The target is a peptide methionine sulfoxide reductase from Alphaproteobacteria. The site consists mostly of β-strands, including one at the C-terminus, and faces a helix and three strands of an 82-residue minibinder.

Target sequence: MTKADELSAFLDILGKLPNGFVRGSYGGSAYGVTIDRSTGCTRLFARELGGRDIVSFNLYRTPVGEVHLRPCEMSSAKVIDFVRGFSADSAGAIPVAE

Starting binder sequence: SEREKMLRIARRVIRELKERYRVKKVAIGLFLEDDGELVIQVMAYDQEDNNVPVSVEVPFELEEDEIVNKVVREVIEEFRRQ

Predicted structure:
Amino acid sequence: MTKADELSAFLDILGKLPNGFVRGSYGGSAYGVTIDRSTGCTRLFARELGGRDIVSFNLYRTPVGEVHLRPCEMSSAKVIDFVRGFSADSAGAIPVAE
Amino acid sequence: SEREKMLRIARRVIRELKERYRVKKVAIGLFLEDDGELVIQVMAYDQEDNNVPVSVEVPFELEEDEIVNKVVREVIEEFRRQ
Repeated sequence: MTKADELSAFLDILGKLPNGFVRGSYGGSAYGVTIDRSTGCTRLFARELGGRDIVSFNLYRTPVGEVHLRPCEMSSAKVIDFVRGFSADSAGAIPVAE
Repeated sequence: SEREKMLRIARRVIRELKERYRVKKVAIGLFLEDDGELVIQVMAYDQEDNNVPVSVEVPFELEEDEIVNKVVREVIEEFRRQ
């Protein structure tokens, strides 16, 4: 798979993940994932449950369709690999918002 | 019940953050794992709509006050890191 193909898969999967809070797995470990979408920005934060790994990034999309991936103190490869390999659980959180 | 305690924790965290720390919006999710660990995930927004995410894991058997105070502290510390 080429780098362009990997980026395309990343964007497609990220766009299909639910907003809010989701639990799932990556690389055999459980993660709690928070996804917030606003105009022109998708923010993802994931933390390994029972561990210390984190995944954190902003994805910006300009009005003309340009995409800018901004990982938070980690590589683009790390966040792309996480999203492509993450499997969301069907079990739900109890969401509360105000 | 377990659900009632989880909902009380969520409401208290939201109230503390909004009333004491001027947080604009709070979204919170809670999972109670089969092993008795409570996972609490918080997305808090400041007045400029900047977002801080937090994930906390604690034994569900902890006192409700302890859980609330730990989650609130973690959120405030995350804001300070921004």

All structures and binding outcomes here are predicted rather than measured. Residues belong to the binder unless assigned to the target. Each mutant is made from and compared with the current lead, initially the starting binder.

## Mutant 1

Upon Ile28→Lys, the complex is predicted to form about as readily, and the lead is unchanged. In the first strand, Ile28 lies against target Val96 and pairs with its backbone. Lysine gives up both interactions and touches target Glu98 instead, which may offset the loss.

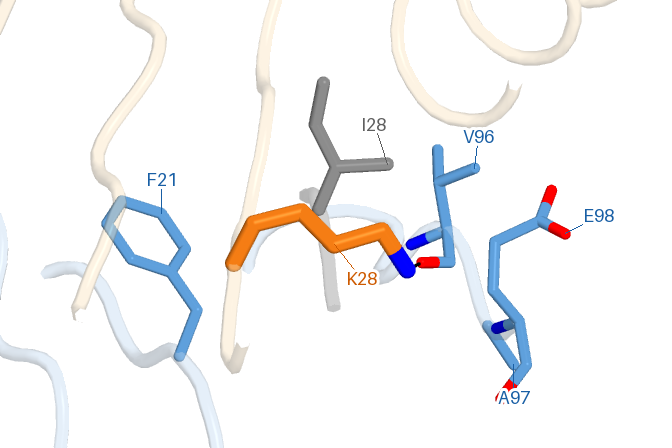
Ile28→Lys near target Val96 and Glu98, with the old side chain in gray, the new in orange and target residues in blue. The close-ups each come from a single predicted structure, whose polar contacts are dashed; a bond that most other predictions lack is treated as absent in the text.

## Mutant 2

The predicted affinity conferred by Gly29→Met trails that of the current lead. Gly29, in the first strand, only grazes target Phe21, Ile94 and Pro95. The mutant cannot be placed reliably on the target, perhaps because a long side chain has no room here.

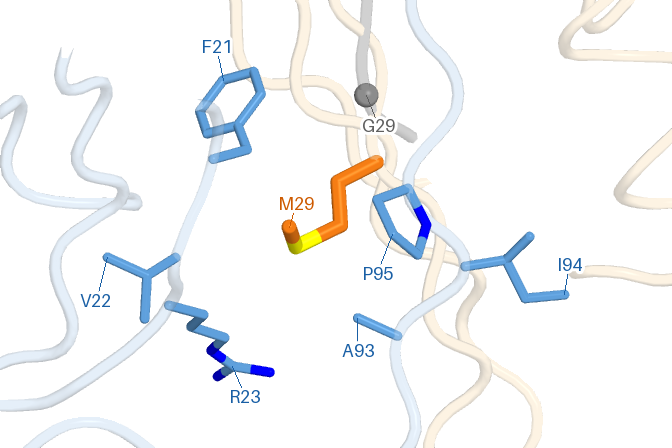
Gly29→Met beside target Phe21, Ile94 and Pro95.

## Mutant 3

The binder is changed by Phe31→Val, and what follows is a large enhancement of predicted binding. At this first-strand position, phenylalanine contacts target Val22, Arg23 and Ala93, whereas valine meets target Phe21, Gly92 and Ala93. Gln41 also gains contact with target Phe45. A compact, β-branched side chain plausibly suits both the strand and the available space. This mutant becomes the current lead.

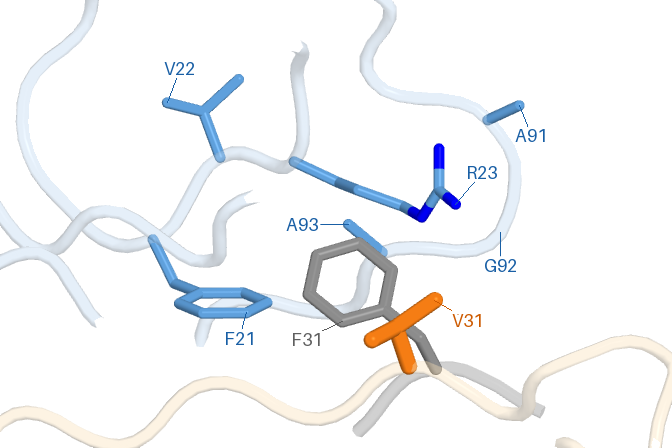
Phe31→Val with target Phe21, Arg23, Gly92 and Ala93.

## Mutant 4

The Gln41→Thr variant loses much of its predicted affinity. From the second strand, glutamine hydrogen-bonds to target Thr34 and the backbone of target Gly32 and Phe45, while resting against target Phe21. Threonine retains only packing with target Phe45 and is probably too short to reach the polar partners.

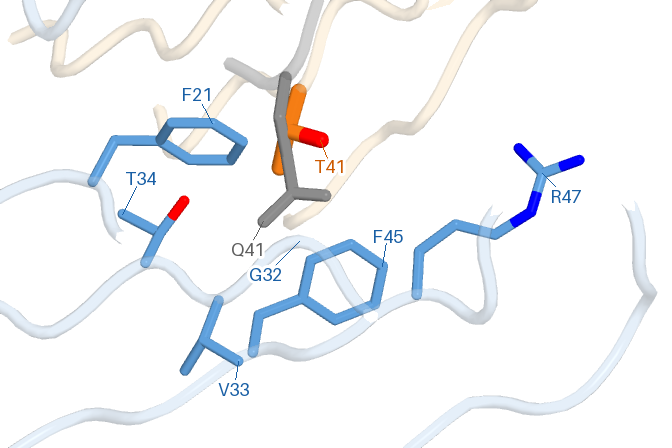
Gln41→Thr among target Phe21, Gly32, Thr34 and Phe45.

## Mutant 5

Introduced into the current lead, Leu30→Asp is a major setback for predicted binding. Leu30 pairs with the backbone of target Ile94, but aspartate makes no lasting contact. Helix residues Arg3, Met6 and Ala10 also lose their hold on target Ile94 or Val96. A charge in these nonpolar surroundings may unsettle strand and helix together.

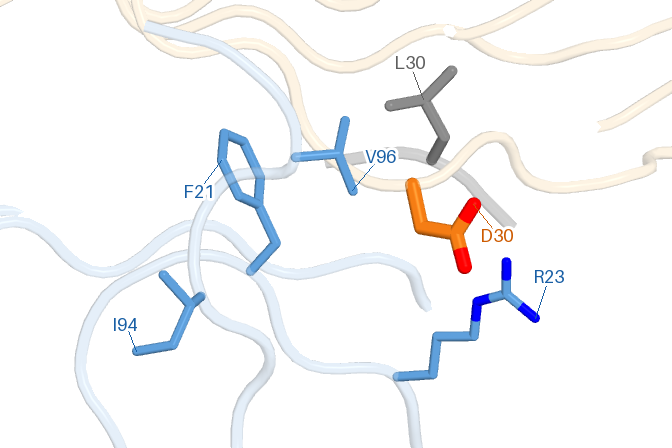
Leu30→Asp near target Ile94 and Val96.

## Mutant 6

If Arg3→Leu is applied, binding is expected to fall steeply. Arg3 leans on target Ile94 from the helix, and the mutant yields no dependable model of the complex. Leucine could in principle pack against isoleucine, so this contact does not explain the loss.

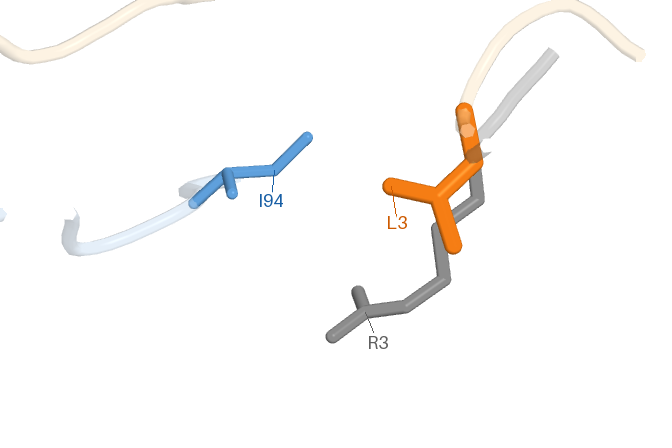
Arg3→Leu beside target Ile94.

## Mutant 7

Upon Pro53→Gly, the complex is predicted to form more readily. Proline in the third strand rests on target Phe45, which glycine scarcely reaches. However, Met43 now contacts target Leu44 and Phe45, and Asn51 contacts target Arg43, although the helix loses some packing. Removing the rigid ring may let neighboring residues settle against the target. Gly53 joins Val31 in the current lead.

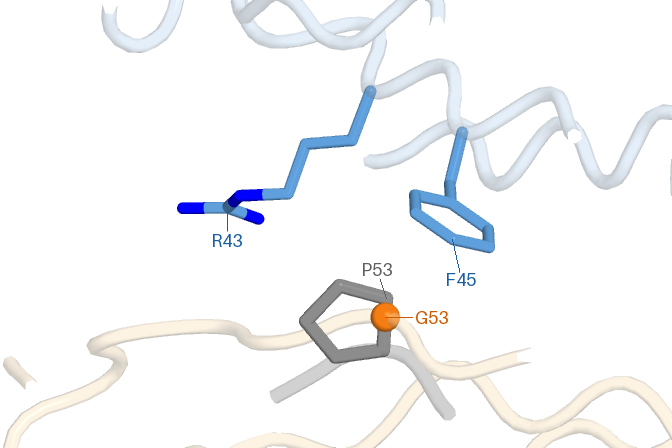
Pro53→Gly with target Arg43 and Phe45.

## Mutant 8

The computed affinity conferred by Met43→Phe falls far below that of the current lead. Met43, in the second strand, fits against target Thr34, Arg43, Leu44 and Phe45. No reliable binding arrangement emerges with phenylalanine, whose rigid ring may not follow this surface as flexible methionine does.

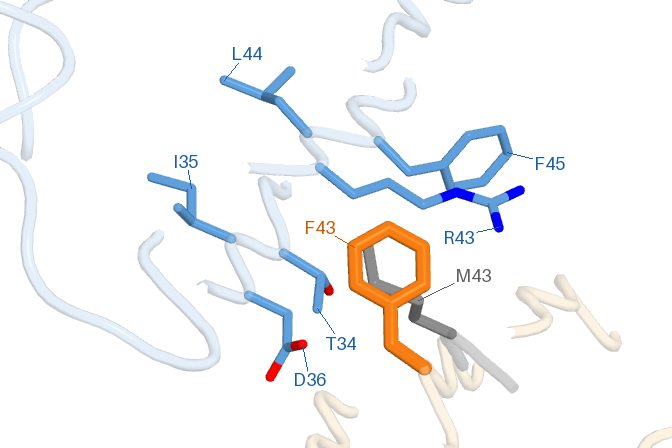
Met43→Phe among target Thr34, Arg43, Leu44 and Phe45.

## Mutant 9

The binder is changed by Leu30→Val, Asn51→His and Glu57→Ser, and predicted binding is severely impaired. In the lead, Leu30 pairs with target Ile94 and Asn51 touches target Arg43, while Glu57 contacts target Leu49 and hydrogen-bonds to the backbone of target Gly50. The mutant's placement is uncertain, and no single replacement can be blamed.

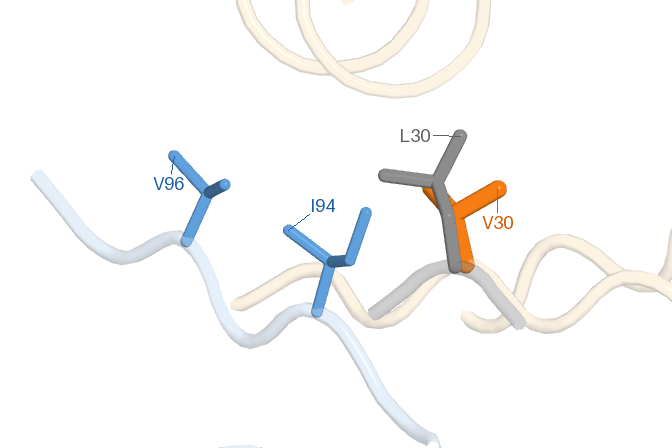
Leu30→Val near target Ile94 and Val96.

## Mutant 10

The Ile14→Val variant loses predicted affinity. Either residue touches target Glu98 from the helix, and Ile28 gains packing against target Val96, so the contacts do not account for the decline.

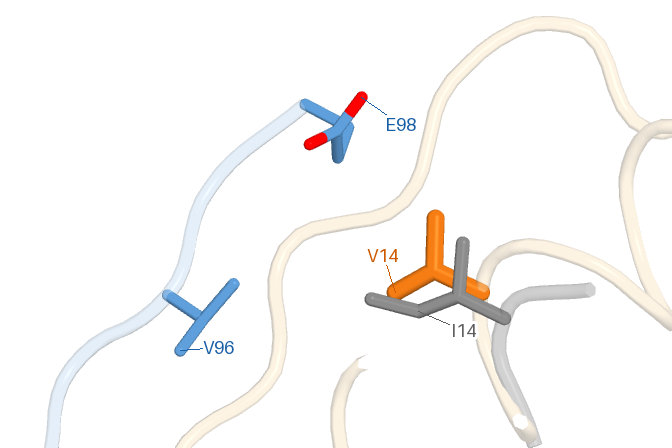
Ile14→Val beside target Val96 and Glu98.

## Mutant 11

Introduced into the current lead, Asp49→Val is a large setback for modelled binding. Asp49, in the third strand, only brushes target Arg43, and the mutant has no well-defined position on the target. Lost electrostatic attraction or altered local folding could contribute, but so slight a contact leaves the cause unclear.

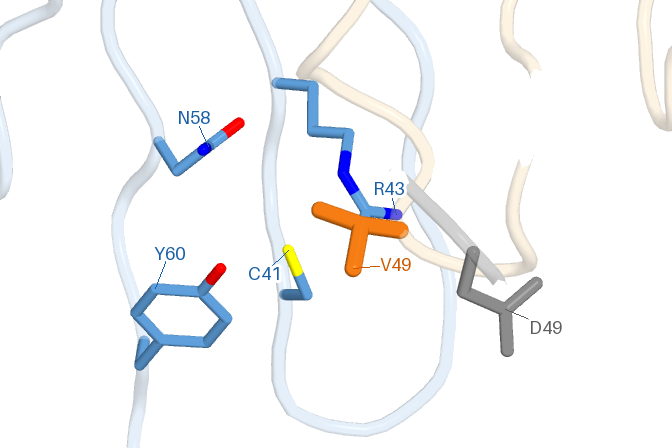
Asp49→Val, superimposed on the lead's pose, near target Arg43, Asn58 and Tyr60.

## Mutant 12

If Val26→Leu, Ala27→Leu and Asn51→Asp are applied, binding is expected to rise. Leu26 preserves the backbone hydrogen bond with target Glu98. Leu27 packs against target Thr34 and Asp36, where alanine made little contact, and Asp51 adds a salt bridge to the existing contact with target Arg43. Better filling and charge pairing may both help, although their effects are not separated. All three replacements enter the current lead.

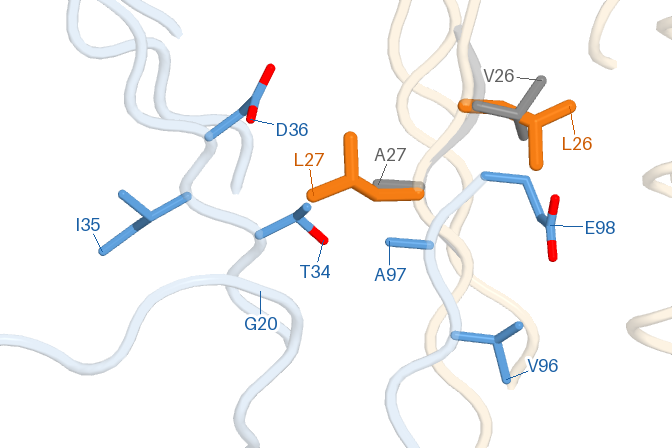
Val26→Leu and Ala27→Leu with target Thr34, Asp36 and Glu98.

## Mutant 13

Upon Lys18→Arg, Tyr45→Leu and Gly53→Ile, the complex is predicted to form less readily. Arg18 keeps the helix's hydrogen bond to target Glu98 but not the packing. Leu45, in the second strand, touches target Asp36 and Arg43 but lacks tyrosine's hydrogen bond to the aspartate. Ile53 meets target Phe45, while Met43 loses target Leu44 and Phe45. Any of these shifts could contribute.

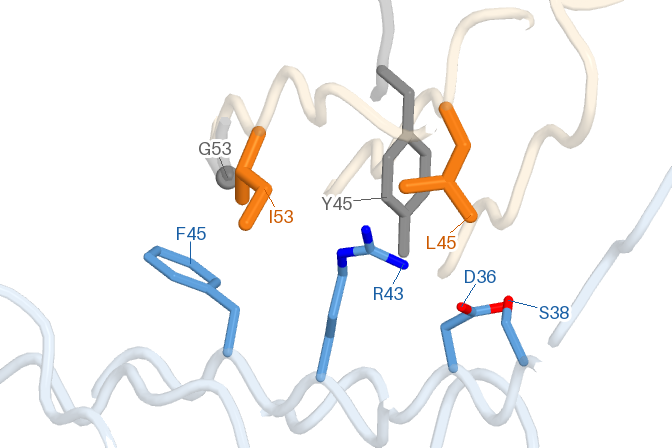
Tyr45→Leu and Gly53→Ile near target Asp36, Arg43 and Phe45.

## Mutant 14

The predicted affinity conferred by Met43→Ile trails that of the current lead. Isoleucine retains target Thr34, Arg43 and Phe45 but misses target Leu44. The helix also loses packing with target Ile94 and its hydrogen bond to target Glu98. A new hydrogen bond from Asp51 to target Asn58 apparently cannot compensate for the shorter, branched side chain.

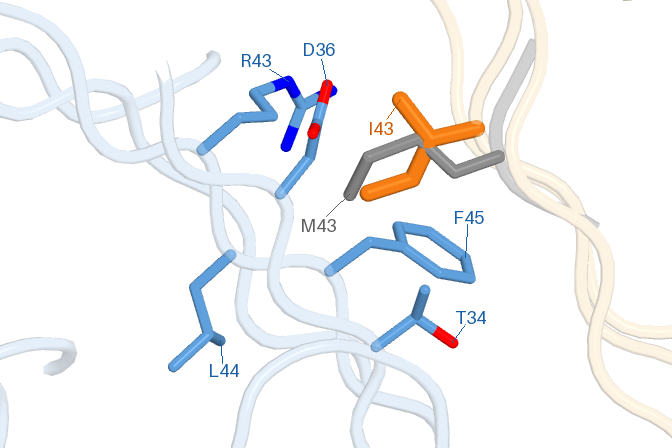
Met43→Ile among target Thr34, Arg43, Leu44 and Phe45.

## Mutant 15

The binder is changed by Ile28→Gln, Gly53→Pro and Val54→Ile, with essentially no net effect on predicted binding. Gln28 keeps the backbone pairing with target Val96 and adds packing there. Pro53 regains target Phe45 as Met43 loses target Leu44, and position 54 remains peripheral. Since glycine was favored over proline earlier, the other replacements may mask a cost. The lead is unchanged.

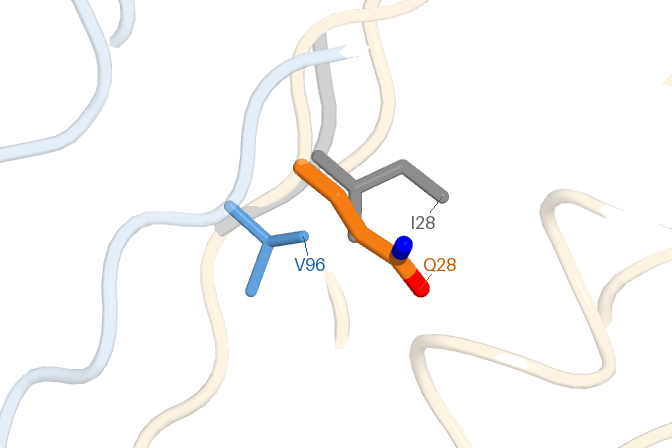
Ile28→Gln beside target Val96.

## Mutant 16

The variant carrying Gln41→Thr, Asp49→Glu and Val54→Tyr loses much of its predicted affinity, and its complex cannot be modelled with confidence. Asp49 and Val54 have little or no target contact in the lead. Loss of the Gln41 hydrogen bonds may be enough, as threonine alone was highly unfavorable.

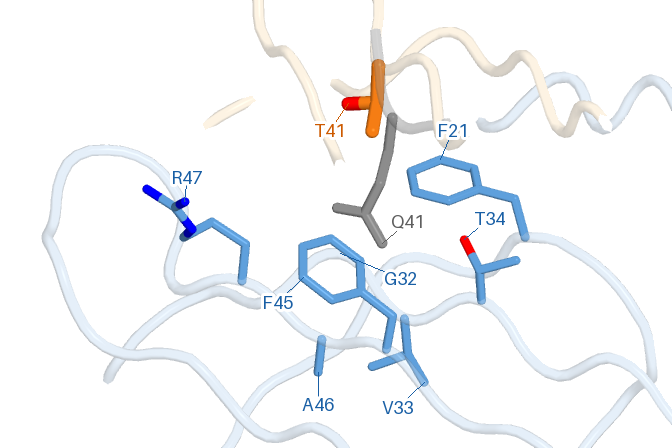
Gln41→Thr, superimposed on the lead's pose, with target Gly32, Thr34 and Phe45.

## Mutant 17

Introduced together, Gln41→Met, Met43→Ile and Asp51→Leu are a major setback for predicted binding. No trustworthy bound structure emerges. Nonpolar side chains cannot reproduce the Gln41 hydrogen bonds or the Asp51 salt bridge to target Arg43, and Ile43 was unfavorable alone, so several losses may combine.

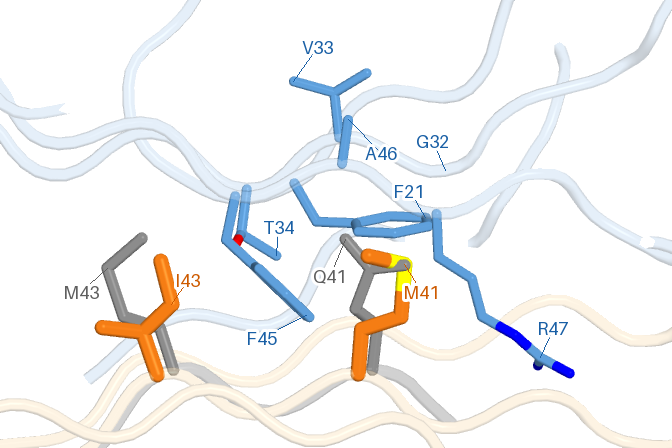
Gln41→Met and Met43→Ile near target Gly32, Thr34 and Phe45.

## Mutant 18

If Ile14→Phe, Lys25→Leu and Glu57→Leu are applied, binding is expected to drop sharply. Phe14 adds contact with target Val96, but Leu25 trades a first-strand salt bridge to target Asp36 for simple packing, and Leu57 loses target Leu49 and Gly50. Hydrogen bonds from Lys18 and Leu26 to target Glu98 also disappear. The polar losses probably outweigh the added packing, though no replacement is isolated.

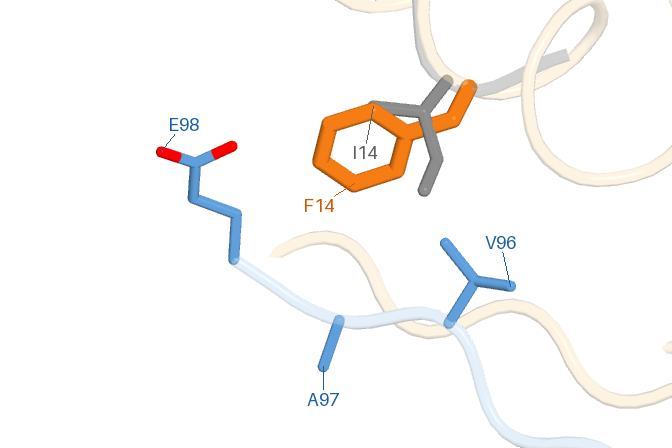
Ile14→Phe with target Val96, Ala97 and Glu98.

## Mutant 19

Upon Lys18→His, Leu27→Asn and Glu33→Phe, the complex is predicted to form far less readily. In the lead, Lys18 hydrogen-bonds to target Glu98, Leu27 covers target Thr34 and Asp36, and Glu33 in the first strand forms a salt bridge with target Arg23. The mutant's binding geometry is unresolved, so the individual effects remain unknown.

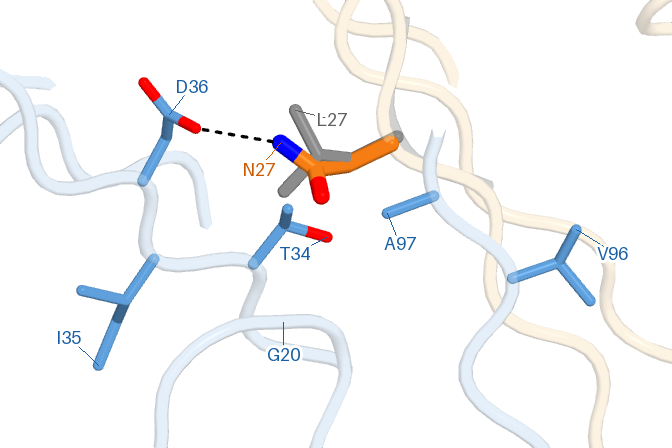
Leu27→Asn near target Thr34 and Asp36.

## Final design and site preferences

Mutant 12 is the best design overall, with predicted binding far above that of the starting binder. It carries Val26→Leu, Ala27→Leu, Phe31→Val, Asn51→Asp and Pro53→Gly.

Final binder sequence: SEREKMLRIARRVIRELKERYRVKKLLIGLVLEDDGELVIQVMAYDQEDNDVGVSVEVPFELEEDEIVNKVVREVIEEFRRQ

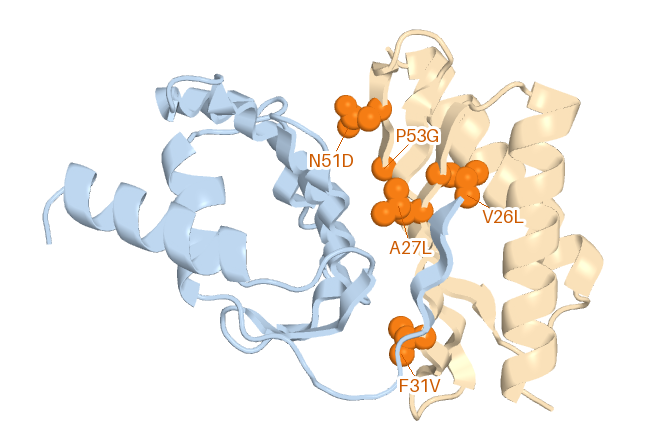
The final complex, with the target in pale blue, the binder in pale orange and side chains that differ from the start as orange spheres.

The predictions favor a binder whose first strand pairs through the backbone at positions 26, 28 and 30 with target Glu98, Val96 and Ile94, supported from the helix by Arg3, Met6, Ile14 and Lys18. Position 28 tolerates polar side chains, while glycine is preferred at 29, nonpolar leucine at 30 and compact valine at 31. Around target Thr34 and Phe45, the models favor long, hydrogen-bonding glutamine at 41 and flexible methionine at 43, with glycine nearby at 53.

The favored design also packs Leu27 against the target and complements its charges: Lys25 and Tyr45 meet target Asp36, Glu33 meets target Arg23, and Asp51 meets target Arg43. Glu57 hydrogen-bonds to a target loop. Support for these residues comes only from contacts and combined replacements.

The predictions argue against bulk at 29, an aromatic ring at 31 or 43, aspartate at 30, shorter side chains at 14, 41 or 43, and nonpolar replacement of Arg3 or Asp49, even though these last two make only modest contact with the target.